Client: My target is a fungal glutathione peroxidase. What sort of site does it offer my 75-residue minibinder?

Target sequence: MAAKQAAEKFISEHAIAIFSKSYCPYCARAKGVISSLKIDQSKVGVLELDENQDGSSIQGYLGEKTGQRTVPNIFISGKHLGGCDDLLKAQSSGELEKLVASL

Starting binder: SNRERAEYPMRIVLRMIARLAKRVGIEPLGIPESVAQKLGDSVVAAARRGIELSDELLNRIYERVAAEYIKSLNQ

Predicted structure:
């Protein structure tokens, strides 16, 4: 209940929402890609699951919602993008630029 | 600081990823995110339980996760 509400609020409140763990190298890489975008960075939210007391429950809810149980777990405009591999593929294809064009 | 606390486990996890990638003959970015997550979660879980992150413990975590991953490649 609380985890679902917290996750959905976070997804809805940020144009780009990154669910992360602070010790995860792929999360660090995803954050780097996102911070290189020419967008209003105040619209990017990062939630460090390992620093949040509901983090495990949030990660579990995201697994049920999306089928992805790993971090980083990334949403753009409320829609599930995926993990680090998905972000890198979107970047290299030009799709990421299109997804963030209105931001 | 939280940044400083995160940097030490991240360096351990990066070394484990590099070691595993070399063992299986791929680039480090080819190691699945789920495998990297198991490595990182196991290291941090041990640290939070107050267990010393000795070379022996870290190698045991590495070997367990590496064996599981390599087994999955042989299907």
């Amino acid at each position: 209940m609380a985890a679902k509400q917290a996750a959905e609020k976070f997804i809805s409140e940020h144009a780009i929402a990154i669910f992360s763990k602070s010790y995860c190298p792929y999360c660090a890489r995803a954050k780097g890609v996102i911070s290189s975008l020419k967008i209003d960075q105040s619209k990017v939210g990062v939630l460090e699951l390992d620093e949040n007391q509901d983090g495990s429950s949030i990660q579990g809810y995201l697994g049920e919602k999306t089928g992805q149980r790993t971090v980083p777990n990334i949403f753009i405009s409320g829609k599930h993008l995926g993990g680090c591999d998905d972000l890198l593929k979107a970047q290299s294809s030009g799709e990421l630029e299109k997804l963030v064009a209105s931001l | 600081s939280n940044r400083e606390r995160a940097e030490y486990p991240m360096r351990i996890v990066l070394r484990m990823i590099a070691r595993l990638a070399k063992r299986v003959g791929i680039e480090p970015l080819g190691i699945p995110e789920s495998v990297a997550q198991k490595l990182g979660d196991s290291v941090v879980a041990a640290a939070r339980r107050g267990i010393e992150l000795s070379d022996e413990l870290l190698n045991r975590i590495y070997e367990r996760v590496a064996a599981e991953y390599i087994k999955s490649l042989n299907q």

Consultant: The site centres on the target's K21 through R29, where a loop runs into a helix and presents the rings of Y23, P25 and Y26. Nearby lie its T70 and V71 loop and a helix beginning at C84 and D85. All structures and outcomes here are computed predictions, not laboratory measurements.

Client: Call the best design so far the parent sequence. Binder G40, in helix 2, only grazes target Y23. Does predicted binding go down after G40N?

Consultant: Yes, it goes down sharply, and the mutant cannot be placed reliably on the target. The helix probably passes too close to Y23 to leave room for asparagine.

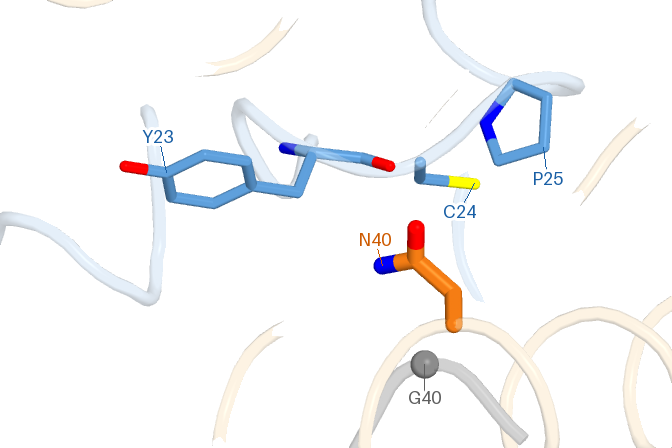
G40N, with the old residue in gray, the new one in orange, and target Y23, C24 and P25 in blue. Only one of the repeated predictions is pictured each time, with dashes for its possible hydrogen bonds; the description keeps to bonds found in a majority of the models.

Client: In binder helix 2, E33 rests against target Y26, G83 and C84 and hydrogen-bonds to the backbone of C84 and D85, while S34 skims target T70. Would dropping E33L+S34A mean missing a better binder?

Consultant: No, drop it; predicted binding declines steeply, with no dependable pose. Leucine cannot make those hydrogen bonds, which may matter more than escaping the like charge of target D85. S34A could contribute too.

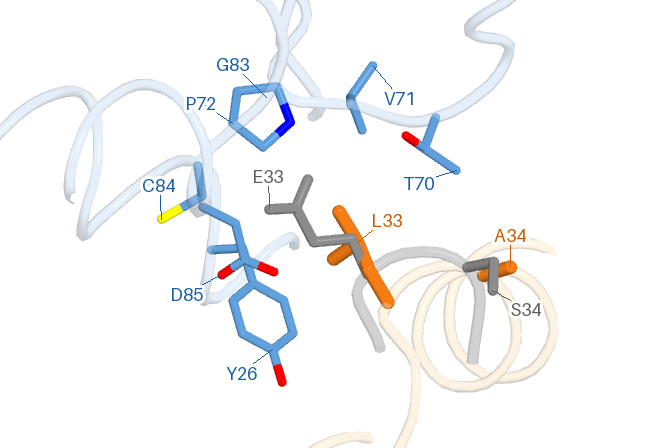
E33L+S34A near target Y26, T70, C84 and D85.

Client: I17Y+E33Y changes that same glutamate and binder I17, which brushes target P25 from helix 1. Is this mutant stronger than the parent sequence?

Consultant: No, it is predicted to be far weaker, and its placement is uncertain. Tyrosine probably cannot reproduce the carboxylate's hold on the target backbone, though added bulk at binder position 17 may also hurt.

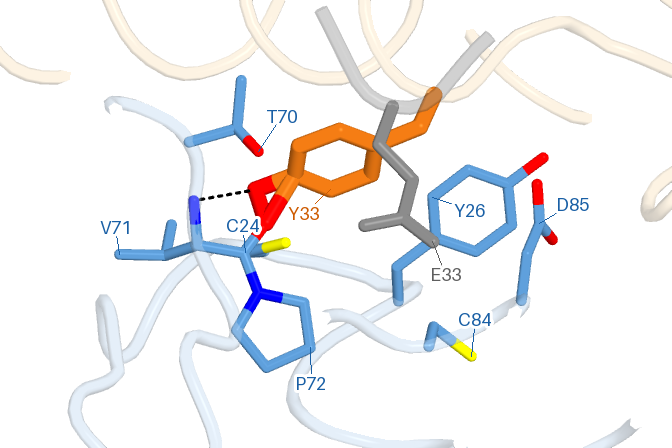
E33Y near target Y26, P72, C84 and D85.

Client: Binder N2, early in helix 1, just reaches target E51. Does N2H lower predicted binding?

Consultant: No, it stays about level, so N2 remains. Histidine lies more fully against target E51, but this peripheral contact seems to add little.

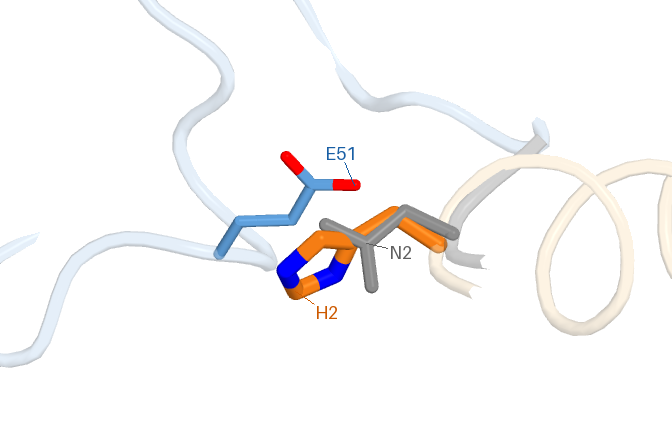
N2H beside target E51.

Client: Binder A6, also in helix 1, sits against target S22. If I skip A6N, do I miss a better binder?

Consultant: No, skip it; predicted binding declines. Asparagine keeps no consistent contact with the target, suggesting that a small methyl group fits against this loop better than a larger, polar amide.

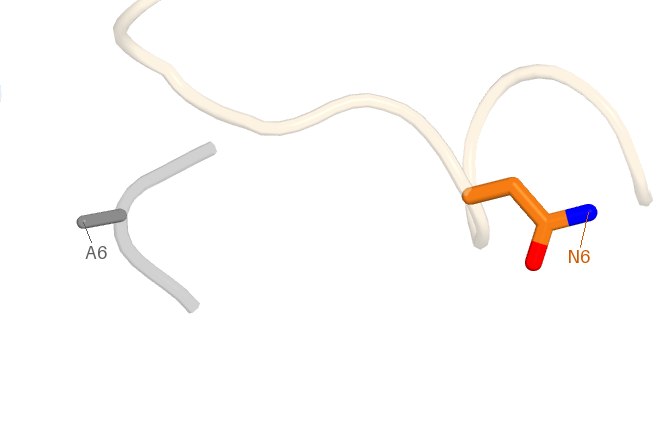
A6N, with the old binder laid onto the new pose and no target residue close enough to draw.

Client: Binder loop residue I31 has a backbone hydrogen bond to target Y26, which binder E33 also touches. Is I31M+E33F stronger than the parent sequence?

Consultant: No, it is modelled as much weaker, without a trustworthy pose. Methionine retains the backbone groups, so I suspect phenylalanine's inability to replace the glutamate's hydrogen bonds, but the edits are not separated.

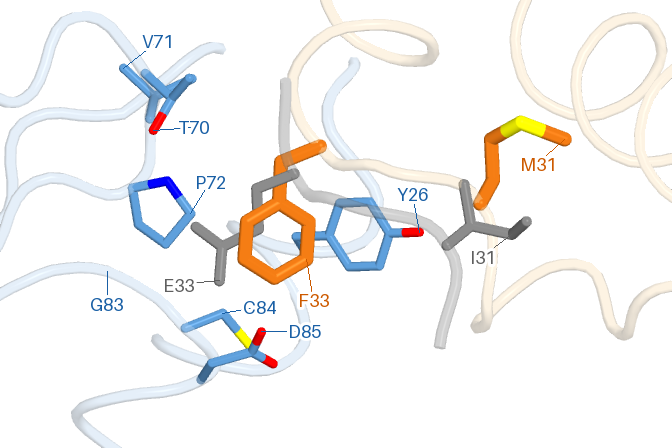
I31M+E33F near target Y26, G83, C84 and D85.

Client: Binder L29, in that loop, leans on target R29, while binder N59 in helix 3 has no regular target partner. Does predicted binding fall with L29R+N59D?

Consultant: No, it rises instead, and this mutant becomes the parent sequence. Binder R29 makes a backbone hydrogen bond to target Y26, despite sitting near the like charge of target R29, and binder D59 stays out of contact. The loop may settle more favorably, but neither edit can take sole credit.

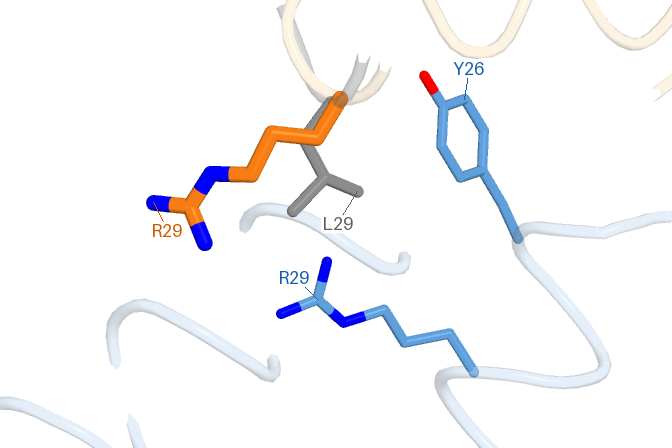
Binder edit L29R beside target Y26 and R29.

Client: E33D+G40E alters the binder glutamate holding the target's C84 and D85 backbone, and the glycine beside target Y23. Would leaving it out cost me a better binder?

Consultant: No, leave it out; computed binding falls heavily and no convincing pose emerges. Aspartate keeps the charge but may be too short, while glutamate at 40 could crowd the target, as suspected for asparagine.

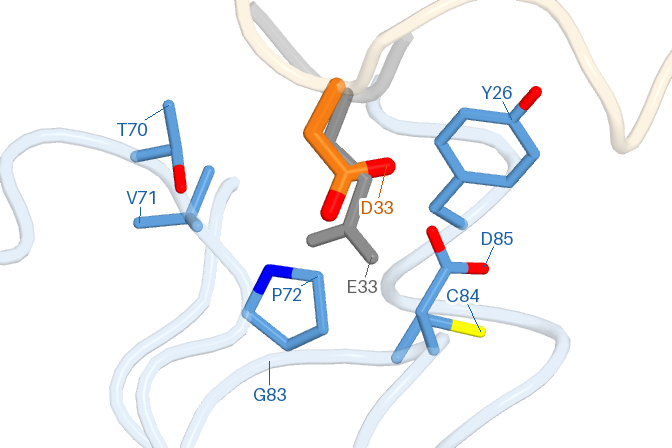
E33D laid onto the earlier design's pose, near target Y26, C84 and D85.

Client: Binder Q37, in helix 2, touches target T70 and hydrogen-bonds to target Q59 and the backbone of R69 and V71. Binder loop residue I51 has no lasting contact. Is Q37E+I51E stronger than the parent sequence?

Consultant: Yes, it is predicted to be stronger, and both edits carry forward. E37 loses the bond to target R69 but keeps the others, lies against K21, T70 and V71, and forms a salt bridge with K21. That charge pairing is a plausible reason, since binder E51 remains off the interface, although Q37E is not isolated.

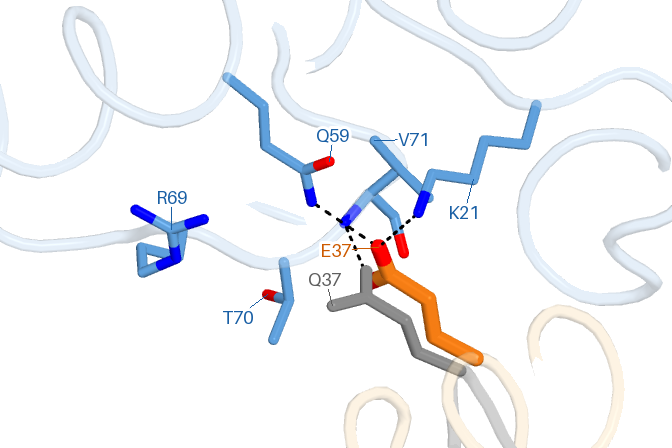
Q37E among target K21, Q59, R69, T70 and V71.

Client: Binder E4, in helix 1, has no consistent target contact. Does E4A reduce predicted binding?

Consultant: No, it holds roughly level, and the parent sequence keeps E4. Alanine finds no partner either, so this side chain probably matters little to the interface.

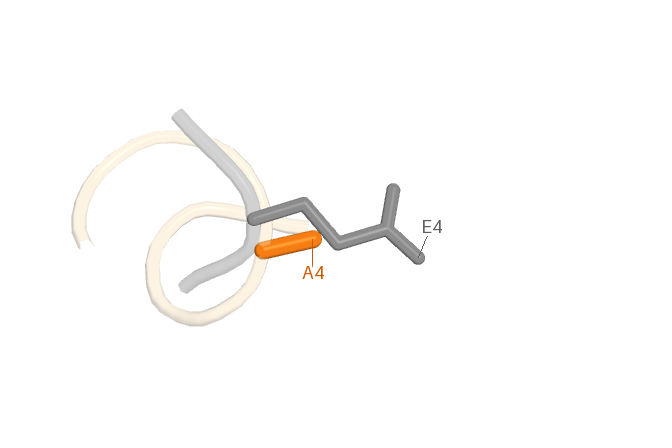
E4A, with no target residue close enough to draw.

Client: Binder D41, in helix 2, forms a salt bridge with target K21 and a hydrogen bond to target Y23. Would omitting D41E mean missing an improvement?

Consultant: No, omit it; predicted binding drops greatly. Glutamate keeps the salt bridge but loses the bond to Y23. Elsewhere, binder R29 loses its bond to target Y26, and binder E33 its contact with target G83. The extra methylene seems to shift the binder, so matching the charge is not enough.

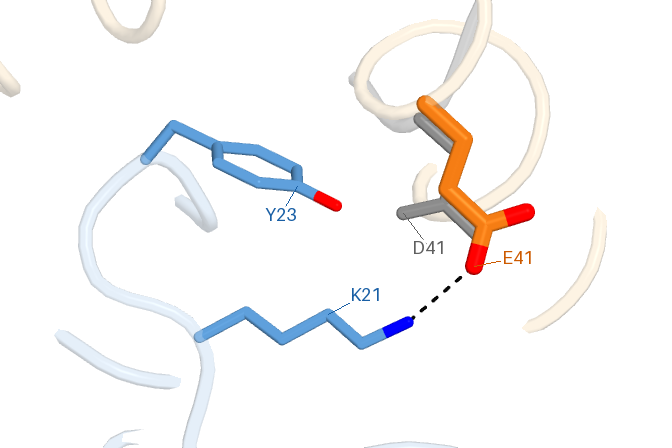
D41E beside target K21 and Y23.

Client: Binder M10, in helix 1, spans target Y23, P25 and A28. Binder R29 bonds through its backbone to target Y26 and touches target R29. Is M10A+R29Y stronger than the parent sequence?

Consultant: No, far weaker in the prediction. A10 reaches only target Y23, and Y29 rests on target Y26 and R29 without the hydrogen bond. Lost nonpolar coverage, the altered loop, or both could be responsible.

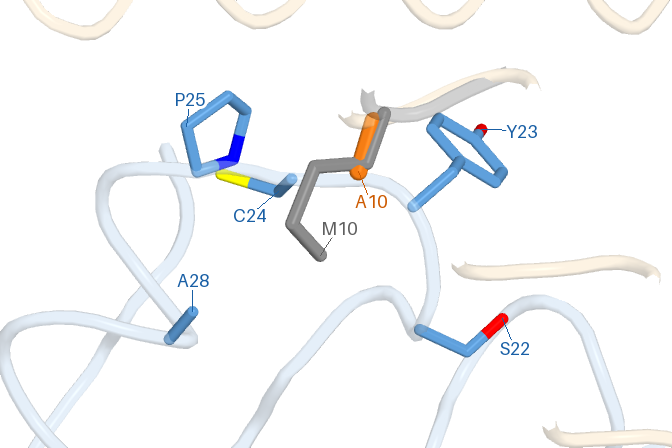
M10A near target Y23, P25 and A28.

Client: Binder R48, late in helix 2, hydrogen-bonds to the backbone of target D50, as binder E33 does at target C84 and D85. Does predicted binding go down with E33I+R48Y?

Consultant: Yes, a long way, and the complex has no reliable arrangement. Replacing polar attachments at both ends of helix 2 may unseat it, though each edit's share is unknown.

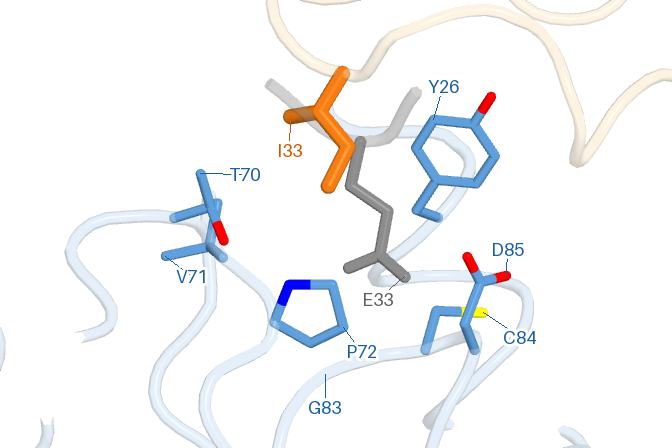
E33I near target Y26, G83, C84 and D85.

Client: A6Q+D41S changes the binder alanine against target S22 and the aspartate linking target K21 and Y23. If I set it aside, do I lose a better binder?

Consultant: No, set it aside; binding is expected to be far poorer, and the pose is unresolved. Serine cannot form the salt bridge, and glutamine may fit poorly at position 6, as asparagine seems to.

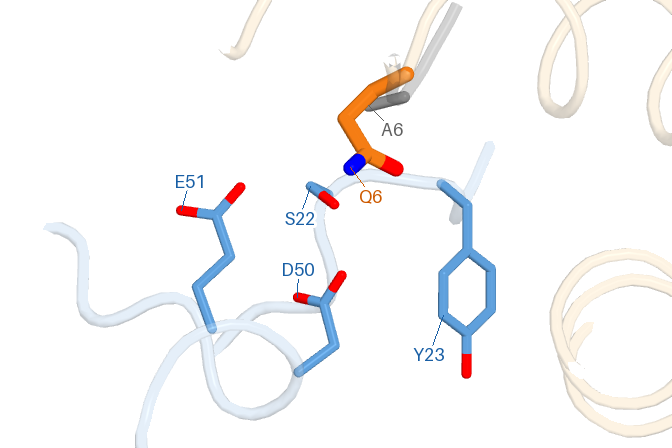
A6Q near target S22, Y23, D50 and E51.

Client: M10R+D41L replaces that same aspartate and the binder methionine covering target Y23, P25 and A28. Is it stronger than the parent sequence?

Consultant: No, it is computed to be much weaker, with no credible placement. Arginine brings charge to a largely nonpolar patch, while leucine removes the charge facing target K21. Either mismatch might be enough.

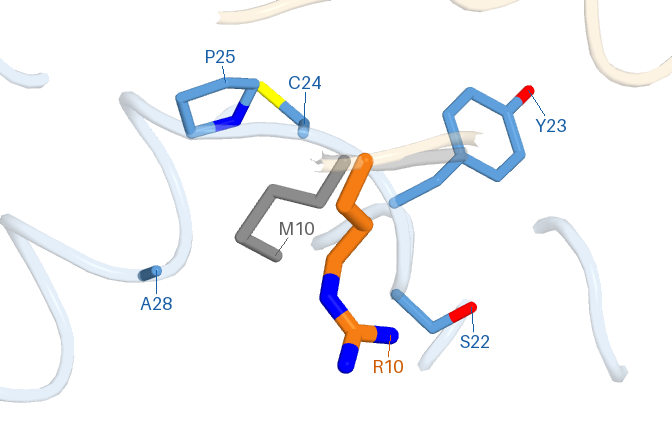
M10R laid onto the earlier design's pose, near target Y23, P25 and A28.

Client: M10I+R48N changes that methionine and the binder arginine reaching the backbone of target D50. Does modelled binding decrease?

Consultant: Yes, it decreases greatly. I10 still meets target Y23 and P25 but misses A28, N48 has no stable contact, and binder R29 loses its bond to target Y26. Both replacements may lack the necessary reach.

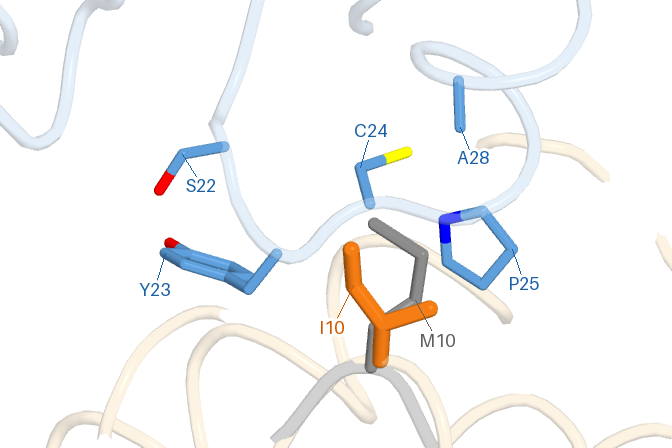
M10I near target Y23, P25 and A28.

Client: Binder P9, in helix 1, makes only glancing contact with target Y23. Would dropping P9Y mean missing a better binder?

Consultant: Yes, keep it; it is predicted to bind better and joins the parent sequence. Y9 lies against target Y23, probably burying more of that ring. Removing a proline may also steady the helix.

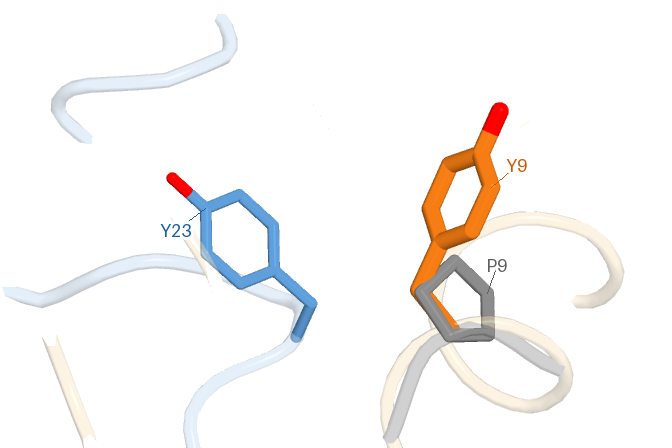
P9Y beside target Y23.

Client: Binder Y9 now contacts target Y23, and binder R29 has its backbone bond to target Y26. Is Y9P+R29L stronger than the parent sequence?

Consultant: No, it is predicted to be far weaker. P9 again hardly meets target Y23, which likely explains part of the loss. L29 keeps the backbone bond and rests on target Y26, and binder N2 gains contact with target E51. That bond therefore does not require arginine, and the contacts do not explain any advantage arginine has.

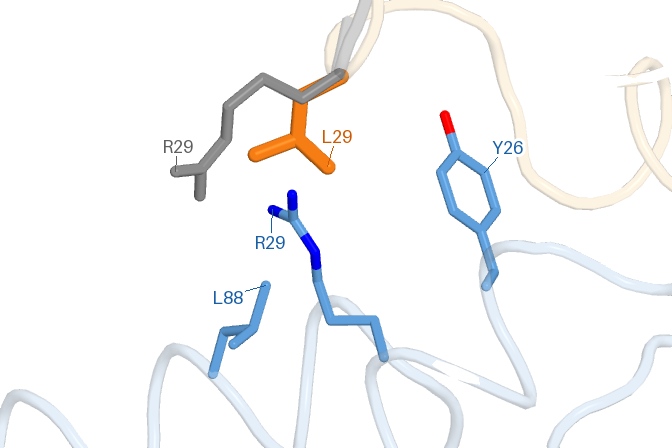
Binder edit R29L near target Y26, R29 and L88.

Client: Which design is best overall?

Consultant: The one carrying P9Y+L29R+Q37E+I51E+N59D. It is predicted to bind far better than the start, with a confidently modelled interface.

Final binder: SNRERAEYYMRIVLRMIARLAKRVGIEPRGIPESVAEKLGDSVVAAARRGEELSDELLDRIYERVAAEYIKSLNQ

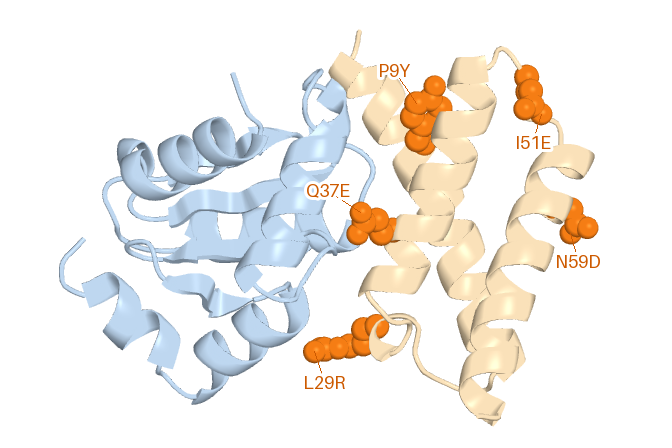
The final complex, with the target pale blue, the binder pale orange and side chains that differ from the start as orange spheres.

Client: What does this target want from a binder?

Consultant: The predictions favor precisely placed acids along binder helix 2: E33 at the backbone of target C84 and D85, E37 between target K21, Q59 and V71, and the shorter D41 joining target K21 and Y23. They favor glycine at binder position 40 and, less certainly, a long arginine at 48 reaching target D50.

On helix 1, they favor a small A6, an aromatic Y9 against target Y23, and a long, nonpolar M10 across target Y23, P25 and A28. Binder V13, L14, A36 and V44 add nonpolar contacts, though no edit probes them. The loop meets target Y26 through backbone bonds at binder R29 and I31.

Avoid enlarging binder positions 6 and 40 or lengthening D41. Replacing E33, M10 or R48 also looks costly, although that evidence comes entirely from paired edits.